A nanobody against a molybdopterin synthase sulfur carrier subunit

The starting design was a 118-residue nanobody that sat against a strand, a helix and nearby loops of its target, the molybdopterin synthase sulfur carrier subunit from a Gammaproteobacteria bacterium. All structures and binding effects here are model predictions, and experiments might show something different.

Target sequence: MATLFFNSELEKITERRKIYIKSKTYKDFIEEVLSIFPDLQGSGLMEMALAIDGEIIHEPFLVAIPDNSELHFVFKISGG

Starting nanobody: QVQLVESGGGLVQAGGSLRLSCAASRSISSGATLGWYRQAPGKQRELVADIFSDGDTTYADSVKGRFTIARDNAKNTAYLQMNSLKPEDTAVYYCNAFDQYPPRYNLWGQGTQVTVSS

Predicted starting complex, target first:
């Protein structure tokens, strides 16, 4: 399993710092998070970048989520 | 229905210690995360500490080195050992049990008051 850590904005909604993730693909991962926290619907999870083990993934739909990886949502920097 | 009941709160002098207990009325699933949160008047509820089913723990930066969370699954109980208490630790402390797997639940106790006098 992977571990998803919440940034400070998401933590206000989830009220916890991390959860474990079973999903192996980006699509299934987003669905898993929203099933656990329905209140995150509309928070723009897919509009944030996904970092896996500290590396921002530019095309997340094309990569697998590794076991024992650390996942973070990070805000995208516009214009840049 | 599982109910969470906190105990062990009270009034204590700065530098003192308290041990909070949270008893569940029935078995908590082995996959559940147990946690302690606190809310001071006029402030948002904040995570103090949690402990996962695998024994991994998380602490707020403000309590690291002073507070210790533990769980005893045989007794369906979570503990928060609170050492070196400060007036800013004054709050209502809530127990939480969270299971991210179906049927899922996010259960809260009624809270126990901790007051730290200077």
């Amino acid at each position: 399993m992977a571990t998803l850590f919440f940034n400070s904005e998401l933590e206000k909604i989830t009220e916890r710092r991390k959860i474990y993730i079973k999903s192996k693909t980006y699509k299934d991962f987003i669905e898993e998070v929203l099933s656990i926290f329905p209140d995150l619907q509309g928070s723009g999870l897919m509009e944030m970048a996904l970092a896996i083990d500290g590396e921002i993934i530019h095309e997340p739909f094309l990569v697998a989520i590794p076991d024992n990886s650390e996942l973070h949502f990070v805000f995208k920097i516009s214009g840049g | 229905q599982v109910q969470l009941v906190e105990s062990g709160g009270g009034l204590v002098q700065a530098g003192g210690s308290l041990r909070l207990s949270c008893a569940a009325s029935r078995s908590i699933s082995s996959g559940a995360t147990l946690g302690w949160y606190r809310q001071a008047p006029g402030k948002q509820r904040e995570l103090v500490a949690d402990i996962f089913s695998d024994g991994d723990t998380t602490y707020a930066d403000s309590v690291k080195g002073r507070f210790t969370i533990a769980r005893d699954n045989a007794k369906n109980t979570a503990y928060l050992q609170m050492n070196s208490l400060k007036p800013e630790d004054t709050a209502v402390y809530y127990c939480n049990a969270f299971d991210q797997y179906p049927p899922r639940y996010n259960l809260w106790g009624q809270g126990t008051q901790v007051t730290v006098s200077s």

Residues are numbered sequentially along each chain, not by an antibody scheme. In the nanobody's framework, Y37 hydrogen-bonded to the backbone of target E15, R45 formed a salt bridge with that glutamate, and L47 touched target R17. CDR2 followed the target's strand, with F52 against K18 and Y20, D54 hydrogen-bonded to Y20 and D56 paired with K18, while T58 and Y59 met target R17.

In CDR3, F98 lay against target R16, I36 and F37, and Q100 hydrogen-bonded to the backbone of target Y20. Y101 rested on target K22, and R104 reached S35 and I36 of the target's helix. Each mutant was made from the best design so far, the incumbent, and compared with it. All mutations were in the nanobody.

1. F52->L, in CDR2, lowered predicted affinity. The phenylalanine had covered target K18 and Y20, whereas leucine reached only Y20. Nanobody D54 also lost its hold on Y20, and L47 came away from target R17. A flat ring probably spans these strand residues better than a smaller, branched side chain does. The starting design remained the incumbent.

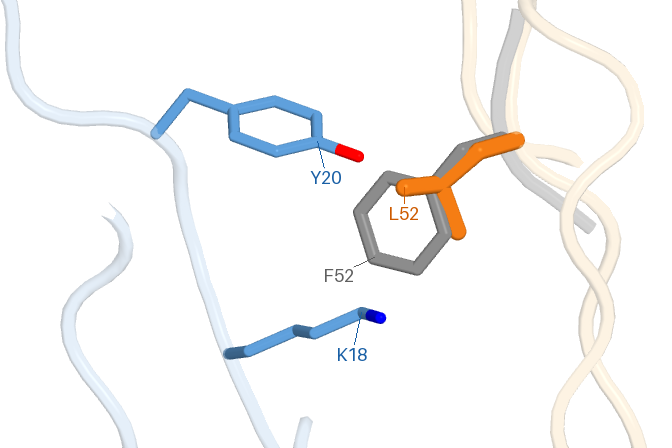
F52->L beside target K18 and Y20, with the old side chain in gray, the new one in orange and the target's residues in blue. In every panel, a dashed line is a polar contact in that particular model; the description keeps to bonds found in a majority of the models.

2. F52->Y + F98->Y, in CDR2 and CDR3, was expected to be a weaker binder. Y52 kept the contacts with target K18 and Y20 and added a hydrogen bond to the K18 backbone, but nanobody D54 no longer lay against Y20. Y98 retained target R16 and F37 while losing I36. A hydroxyl may be awkward beside that hydrophobic patch, but neither mutation was tested alone, so the loss could not be assigned. Both were dropped.

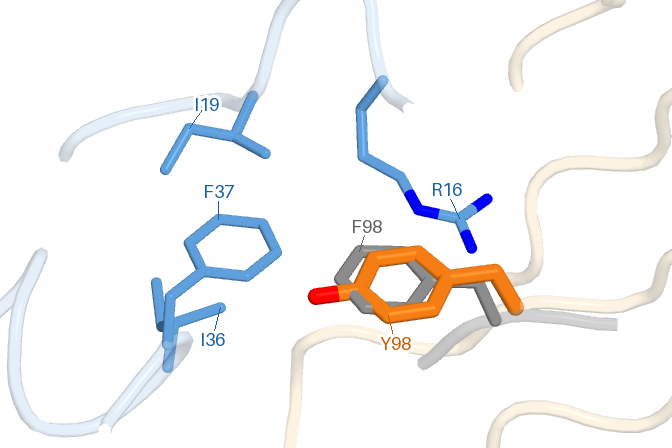
F98->Y with target R16, I19, I36 and F37.

3. With F98->D, predicted affinity was far lower. The ring had lain against target R16, I36 and F37, and the aspartate mutant could not be placed reliably on the target. Although R16 might seem a good partner for an acid, putting a charge beside I36 and F37 probably cost too much in lost hydration and hydrophobic contact.

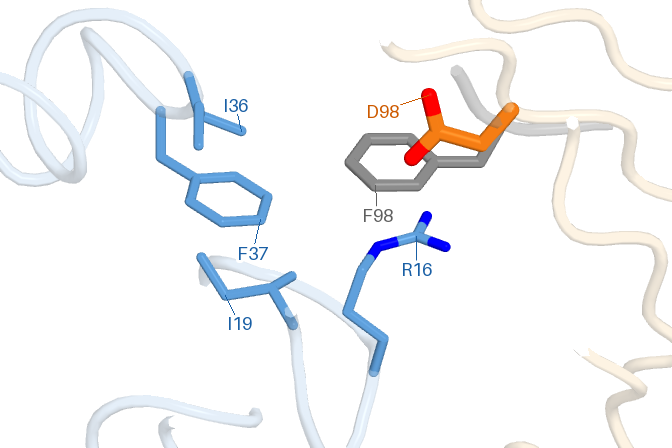
F98->D laid onto the earlier design's pose, with target R16, I19, I36 and F37.

4. N106->Y, in CDR3, was expected to be a much weaker binder. The asparagine had only grazed target R16, and with tyrosine there was no trustworthy binding arrangement to inspect. Perhaps there was too little room for a ring, although the original contact alone did not explain so large a loss. The incumbent was unchanged.

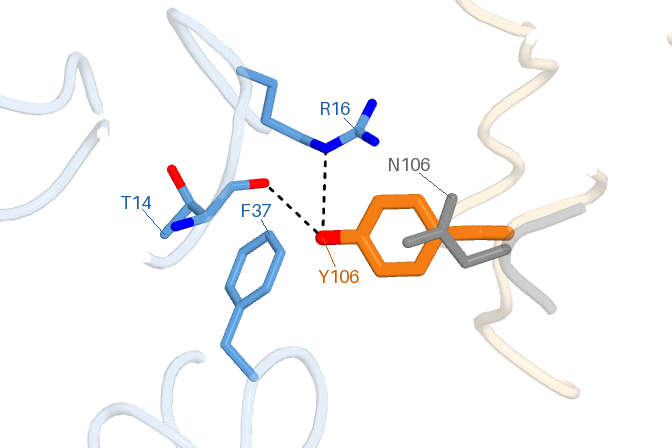
N106->Y near target T14, R16 and F37.

5. For F52->L + R104->L, predicted affinity was lower. L52 hardly reached target Y20, and nanobody L47 and D54 lost the same contacts as in the first mutant. In CDR3, L104 gave up the arginine's hydrogen bond to target S35 and only brushed S35 and I36. Since F52->L was unfavorable by itself, the separate effect of R104->L remained unclear. Neither was kept.

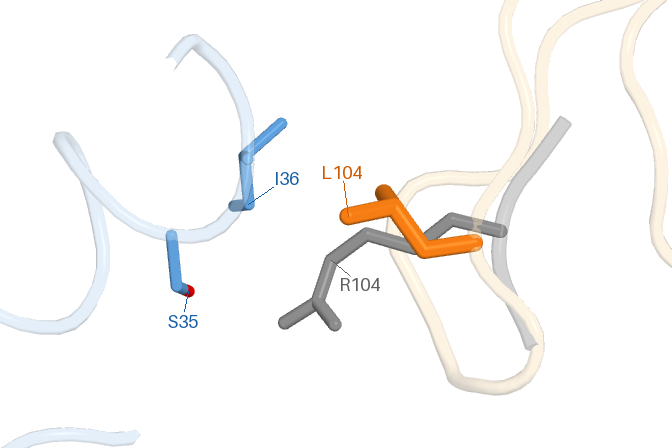
R104->L beside target S35 and I36.

6. F98->V was expected to be a stronger binder, and it became the incumbent. Valine touched only target I36, where phenylalanine had also met R16 and F37, and the nanobody settled into a different position. Its Q100 traded contact with target I36 and the hydrogen bond to the Y20 backbone for contacts with M1, Y20 and E32, while its L47 left target R17. The smaller side chain probably allowed a better overall fit while keeping the site hydrophobic.

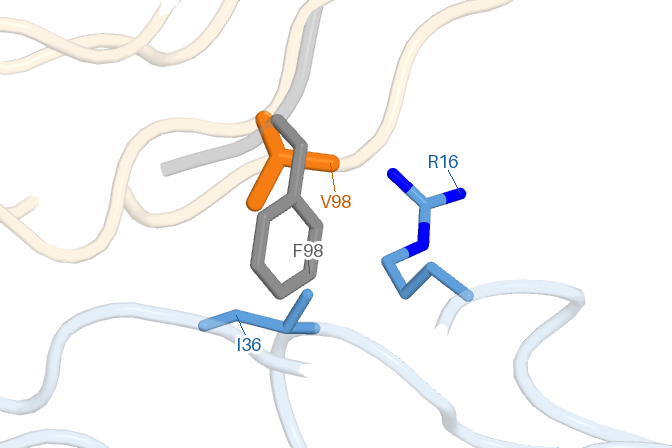
F98->V with target R16 and I36, the old binder laid onto the new pose.

7. V98->I left predicted affinity about the same. Isoleucine extended beyond target I36 to R16 and F37. Nanobody Q100 regained its hydrogen bond to the backbone of target Y20 but lost contact with M1. The site apparently accepted either aliphatic side chain, with no net benefit from the longer reach, and valine stayed.

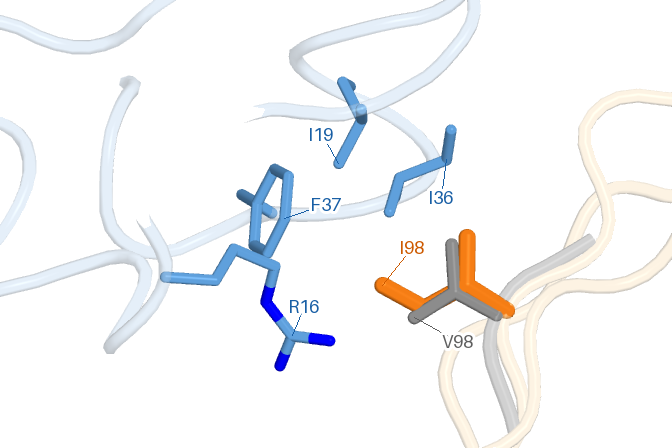
V98->I with target R16, I19, I36 and F37.

8. F52->I sent predicted affinity sharply down and was discarded. The ring's contacts with target K18 and Y20 gave way to a complex too uncertain to interpret. Taken with the leucine result, this suggested that hydrophobicity was not enough at position 52 and that the aromatic shape mattered.

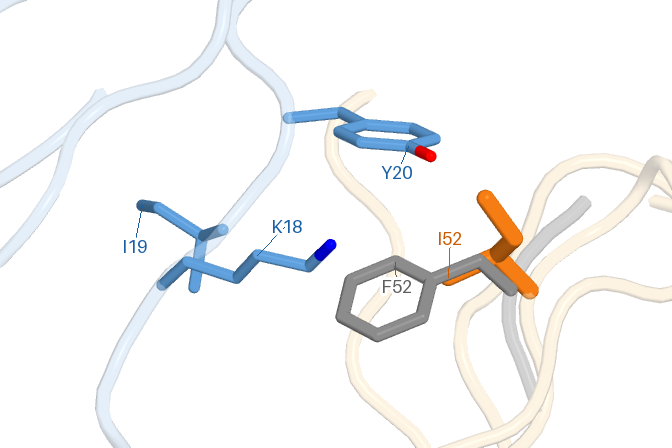
F52->I laid onto the earlier design's pose, with target K18, I19 and Y20.

9. The CDR3 mutant Y101->F was expected to bind about as well as the incumbent. Both rings lay against target M1 and K22, so the contact seemed to depend on the ring, with little contribution from the hydroxyl. The incumbent kept its tyrosine.

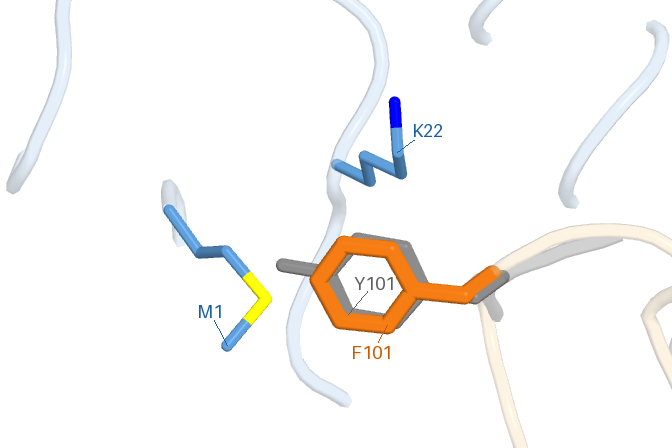
Y101->F beside target M1 and K22.

10. Y101->F + Y105->G, both in CDR3, raised predicted affinity and gave a new incumbent. F101 still met target M1 and K22, and G105, like the tyrosine before it, only skimmed target I36. The visible change was at nanobody N106, which exchanged a hydrogen bond to the backbone of target I36 for one to R16 and came to rest against F37. Because Y101->F alone had been neutral, the glycine was the likelier cause, at least in this pairing. It may have freed the loop to reposition N106.

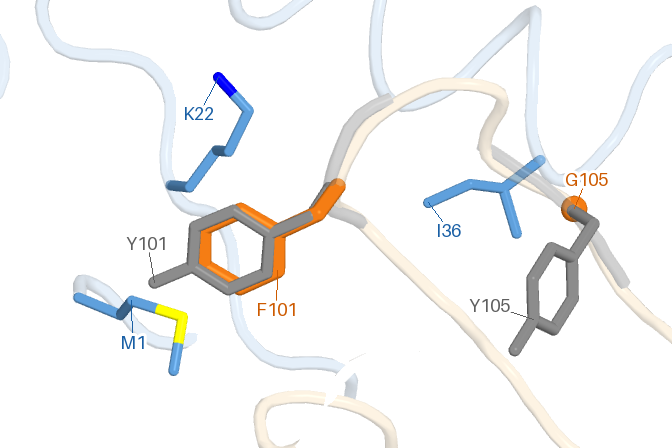
Y101->F + Y105->G with target M1, K22 and I36.

11. V98->I, now on the altered CDR3, again made no appreciable difference to predicted affinity. As before, isoleucine added target R16 and F37 to valine's contact with I36. Touching more of this patch did not appear to improve the fit, and valine was retained.

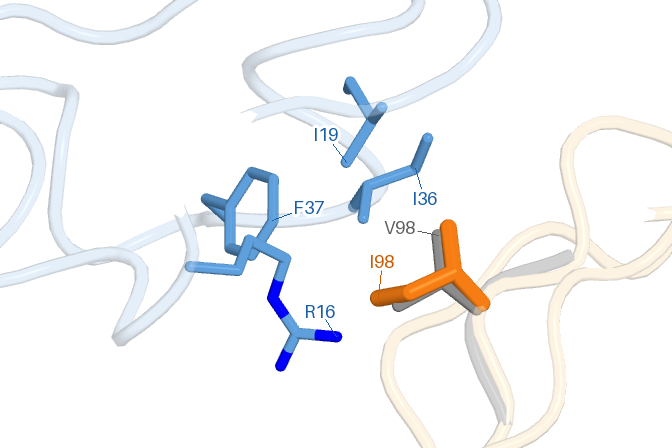
V98->I with target R16, I19, I36 and F37.

12. With G31->D, in CDR1, predicted affinity was essentially unchanged. Glycine had been at the very edge of contact with target M1, and aspartate lay against it properly. An acid has little to offer a methionine side chain, which may be why the closer contact brought no gain. The mutation was not carried forward.

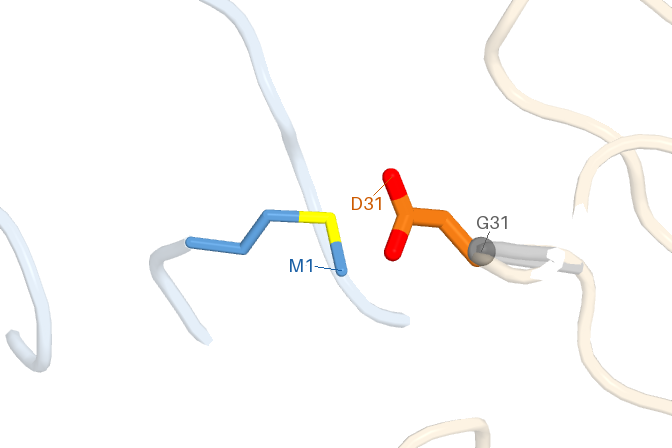
G31->D beside target M1.

13. The CDR2 mutant D54->L was expected to be a far weaker binder and was rejected. Aspartate had both touched and hydrogen-bonded to target Y20, whereas the leucine mutant had no dependable placement. Leucine is similar in shape but cannot accept a hydrogen bond through its side chain, so the polar interaction was probably important, though an effect on the loop's conformation was also possible.

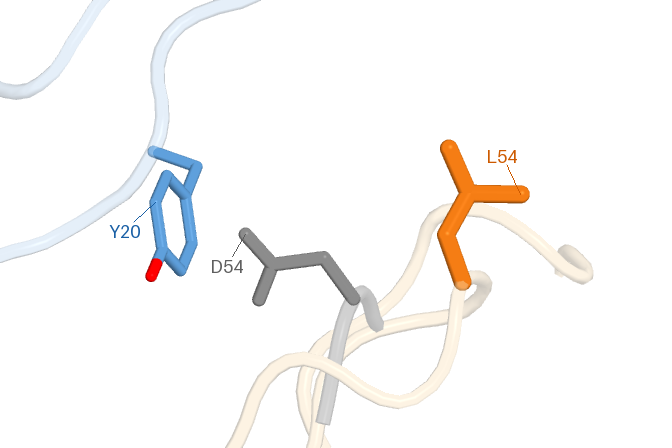
D54->L beside target Y20.

14. Predicted affinity was higher with P102->L, in CDR3, and this mutant took over as the incumbent. Proline had grazed target K22, and leucine just as lightly touched S35, so direct contact hardly explained the gain. Nanobody R104, however, no longer sat close to the like charge of target K22. It also stopped lying against target E32 and S35, and instead hydrogen-bonded to S35 through its own backbone. Removing the proline probably let the loop rearrange and relieve the repulsion.

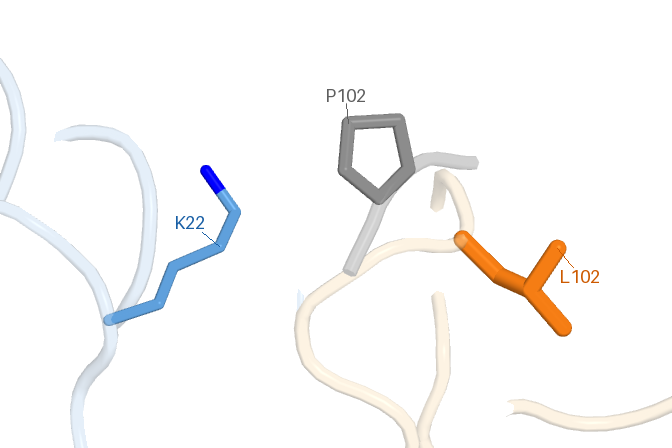
P102->L near target K22.

15. V98->F, a return to the original residue, gave a much lower predicted affinity. The ring reached target R16 and F37 as well as I36, but the nanobody moved. Its T58 gained contact with target R17, while its Y37 lost a hydrogen bond to R16 and its D54 lost both hydrogen bond and contact with Y20. The bulkier residue seemed to pull the rest of the interface out of register, so valine stayed.

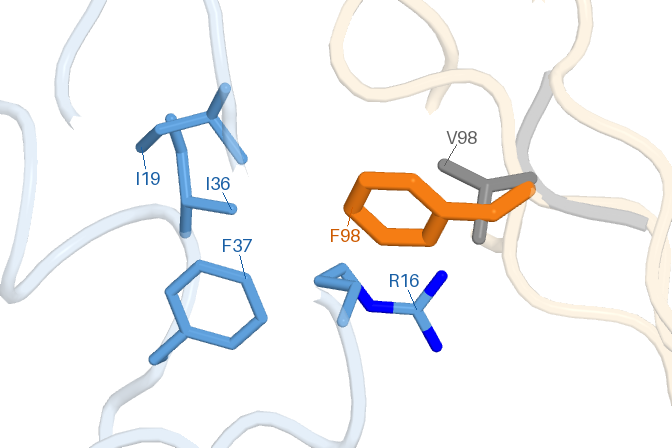
V98->F with target R16, I19, I36 and F37, the old binder laid onto the new pose.

16. S53->Y, in CDR2, was expected to be a weaker binder and was not kept. Serine had scarcely reached target M1 and Y20, and tyrosine lay against both. These added contacts did not account for the loss, although the ring may have strained the loop between F52 and D54.

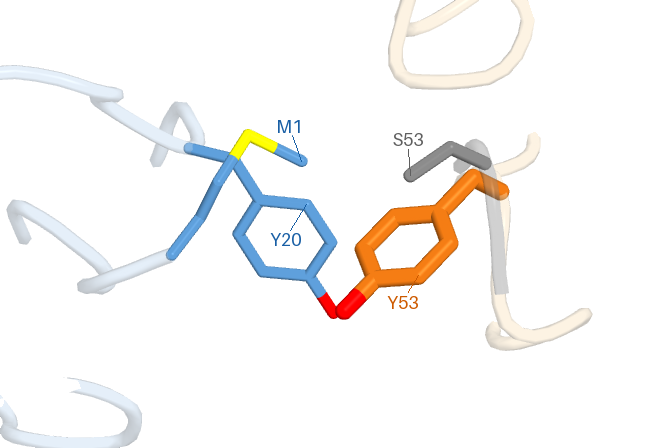
S53->Y beside target M1 and Y20.

The best design overall was mutant 14, carrying F98->V + Y101->F + P102->L + Y105->G. Its predicted affinity was far higher than that of the starting design, and its interface was modelled with confidence.

Final nanobody: QVQLVESGGGLVQAGGSLRLSCAASRSISSGATLGWYRQAPGKQRELVADIFSDGDTTYADSVKGRFTIARDNAKNTAYLQMNSLKPEDTAVYYCNAVDQFLPRGNLWGQGTQVTVSS

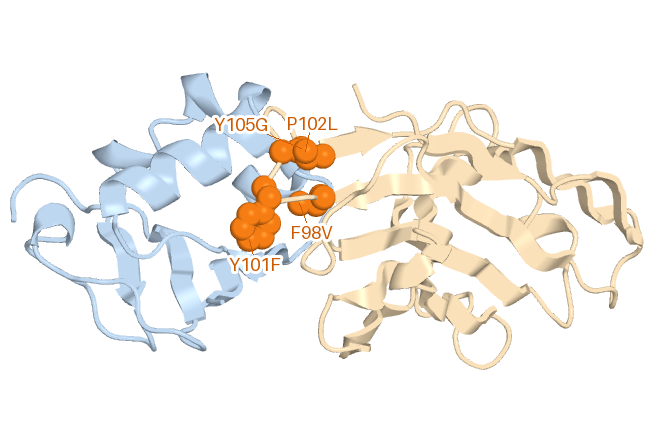
The whole final complex, with the target in pale blue, the nanobody in pale orange and the side chains that differ from the start as orange spheres.

Against the target's strand, the predictions favored phenylalanine at nanobody position 52 to cover K18 and Y20, and aspartate at 54 to hydrogen-bond to Y20. Against target I36 on the helix, they favored a compact aliphatic residue at 98, either valine or isoleucine. Either tyrosine or phenylalanine served at 101, beside target K22.

Polar residues completed the final interface. Nanobody Y37 and R45 held target E15, D56 paired with target K18, Q100 bonded to the backbone of target Y20, and Y37, N96 and N106 hydrogen-bonded to target R16. Of these, only N106 was ever mutated. The predictions also favored leucine over proline at 102 and, alongside F101, glycine at 105, apparently because they let CDR3 seat N106 against target R16 and F37 and keep R104 clear of target K22.

The choices to avoid, by these predictions, were leucine or isoleucine at 52, tyrosine at 53 or 106, leucine at 54, and an acid or a bulky ring at 98. Enlarging a side chain to touch more of this target did not by itself raise predicted affinity.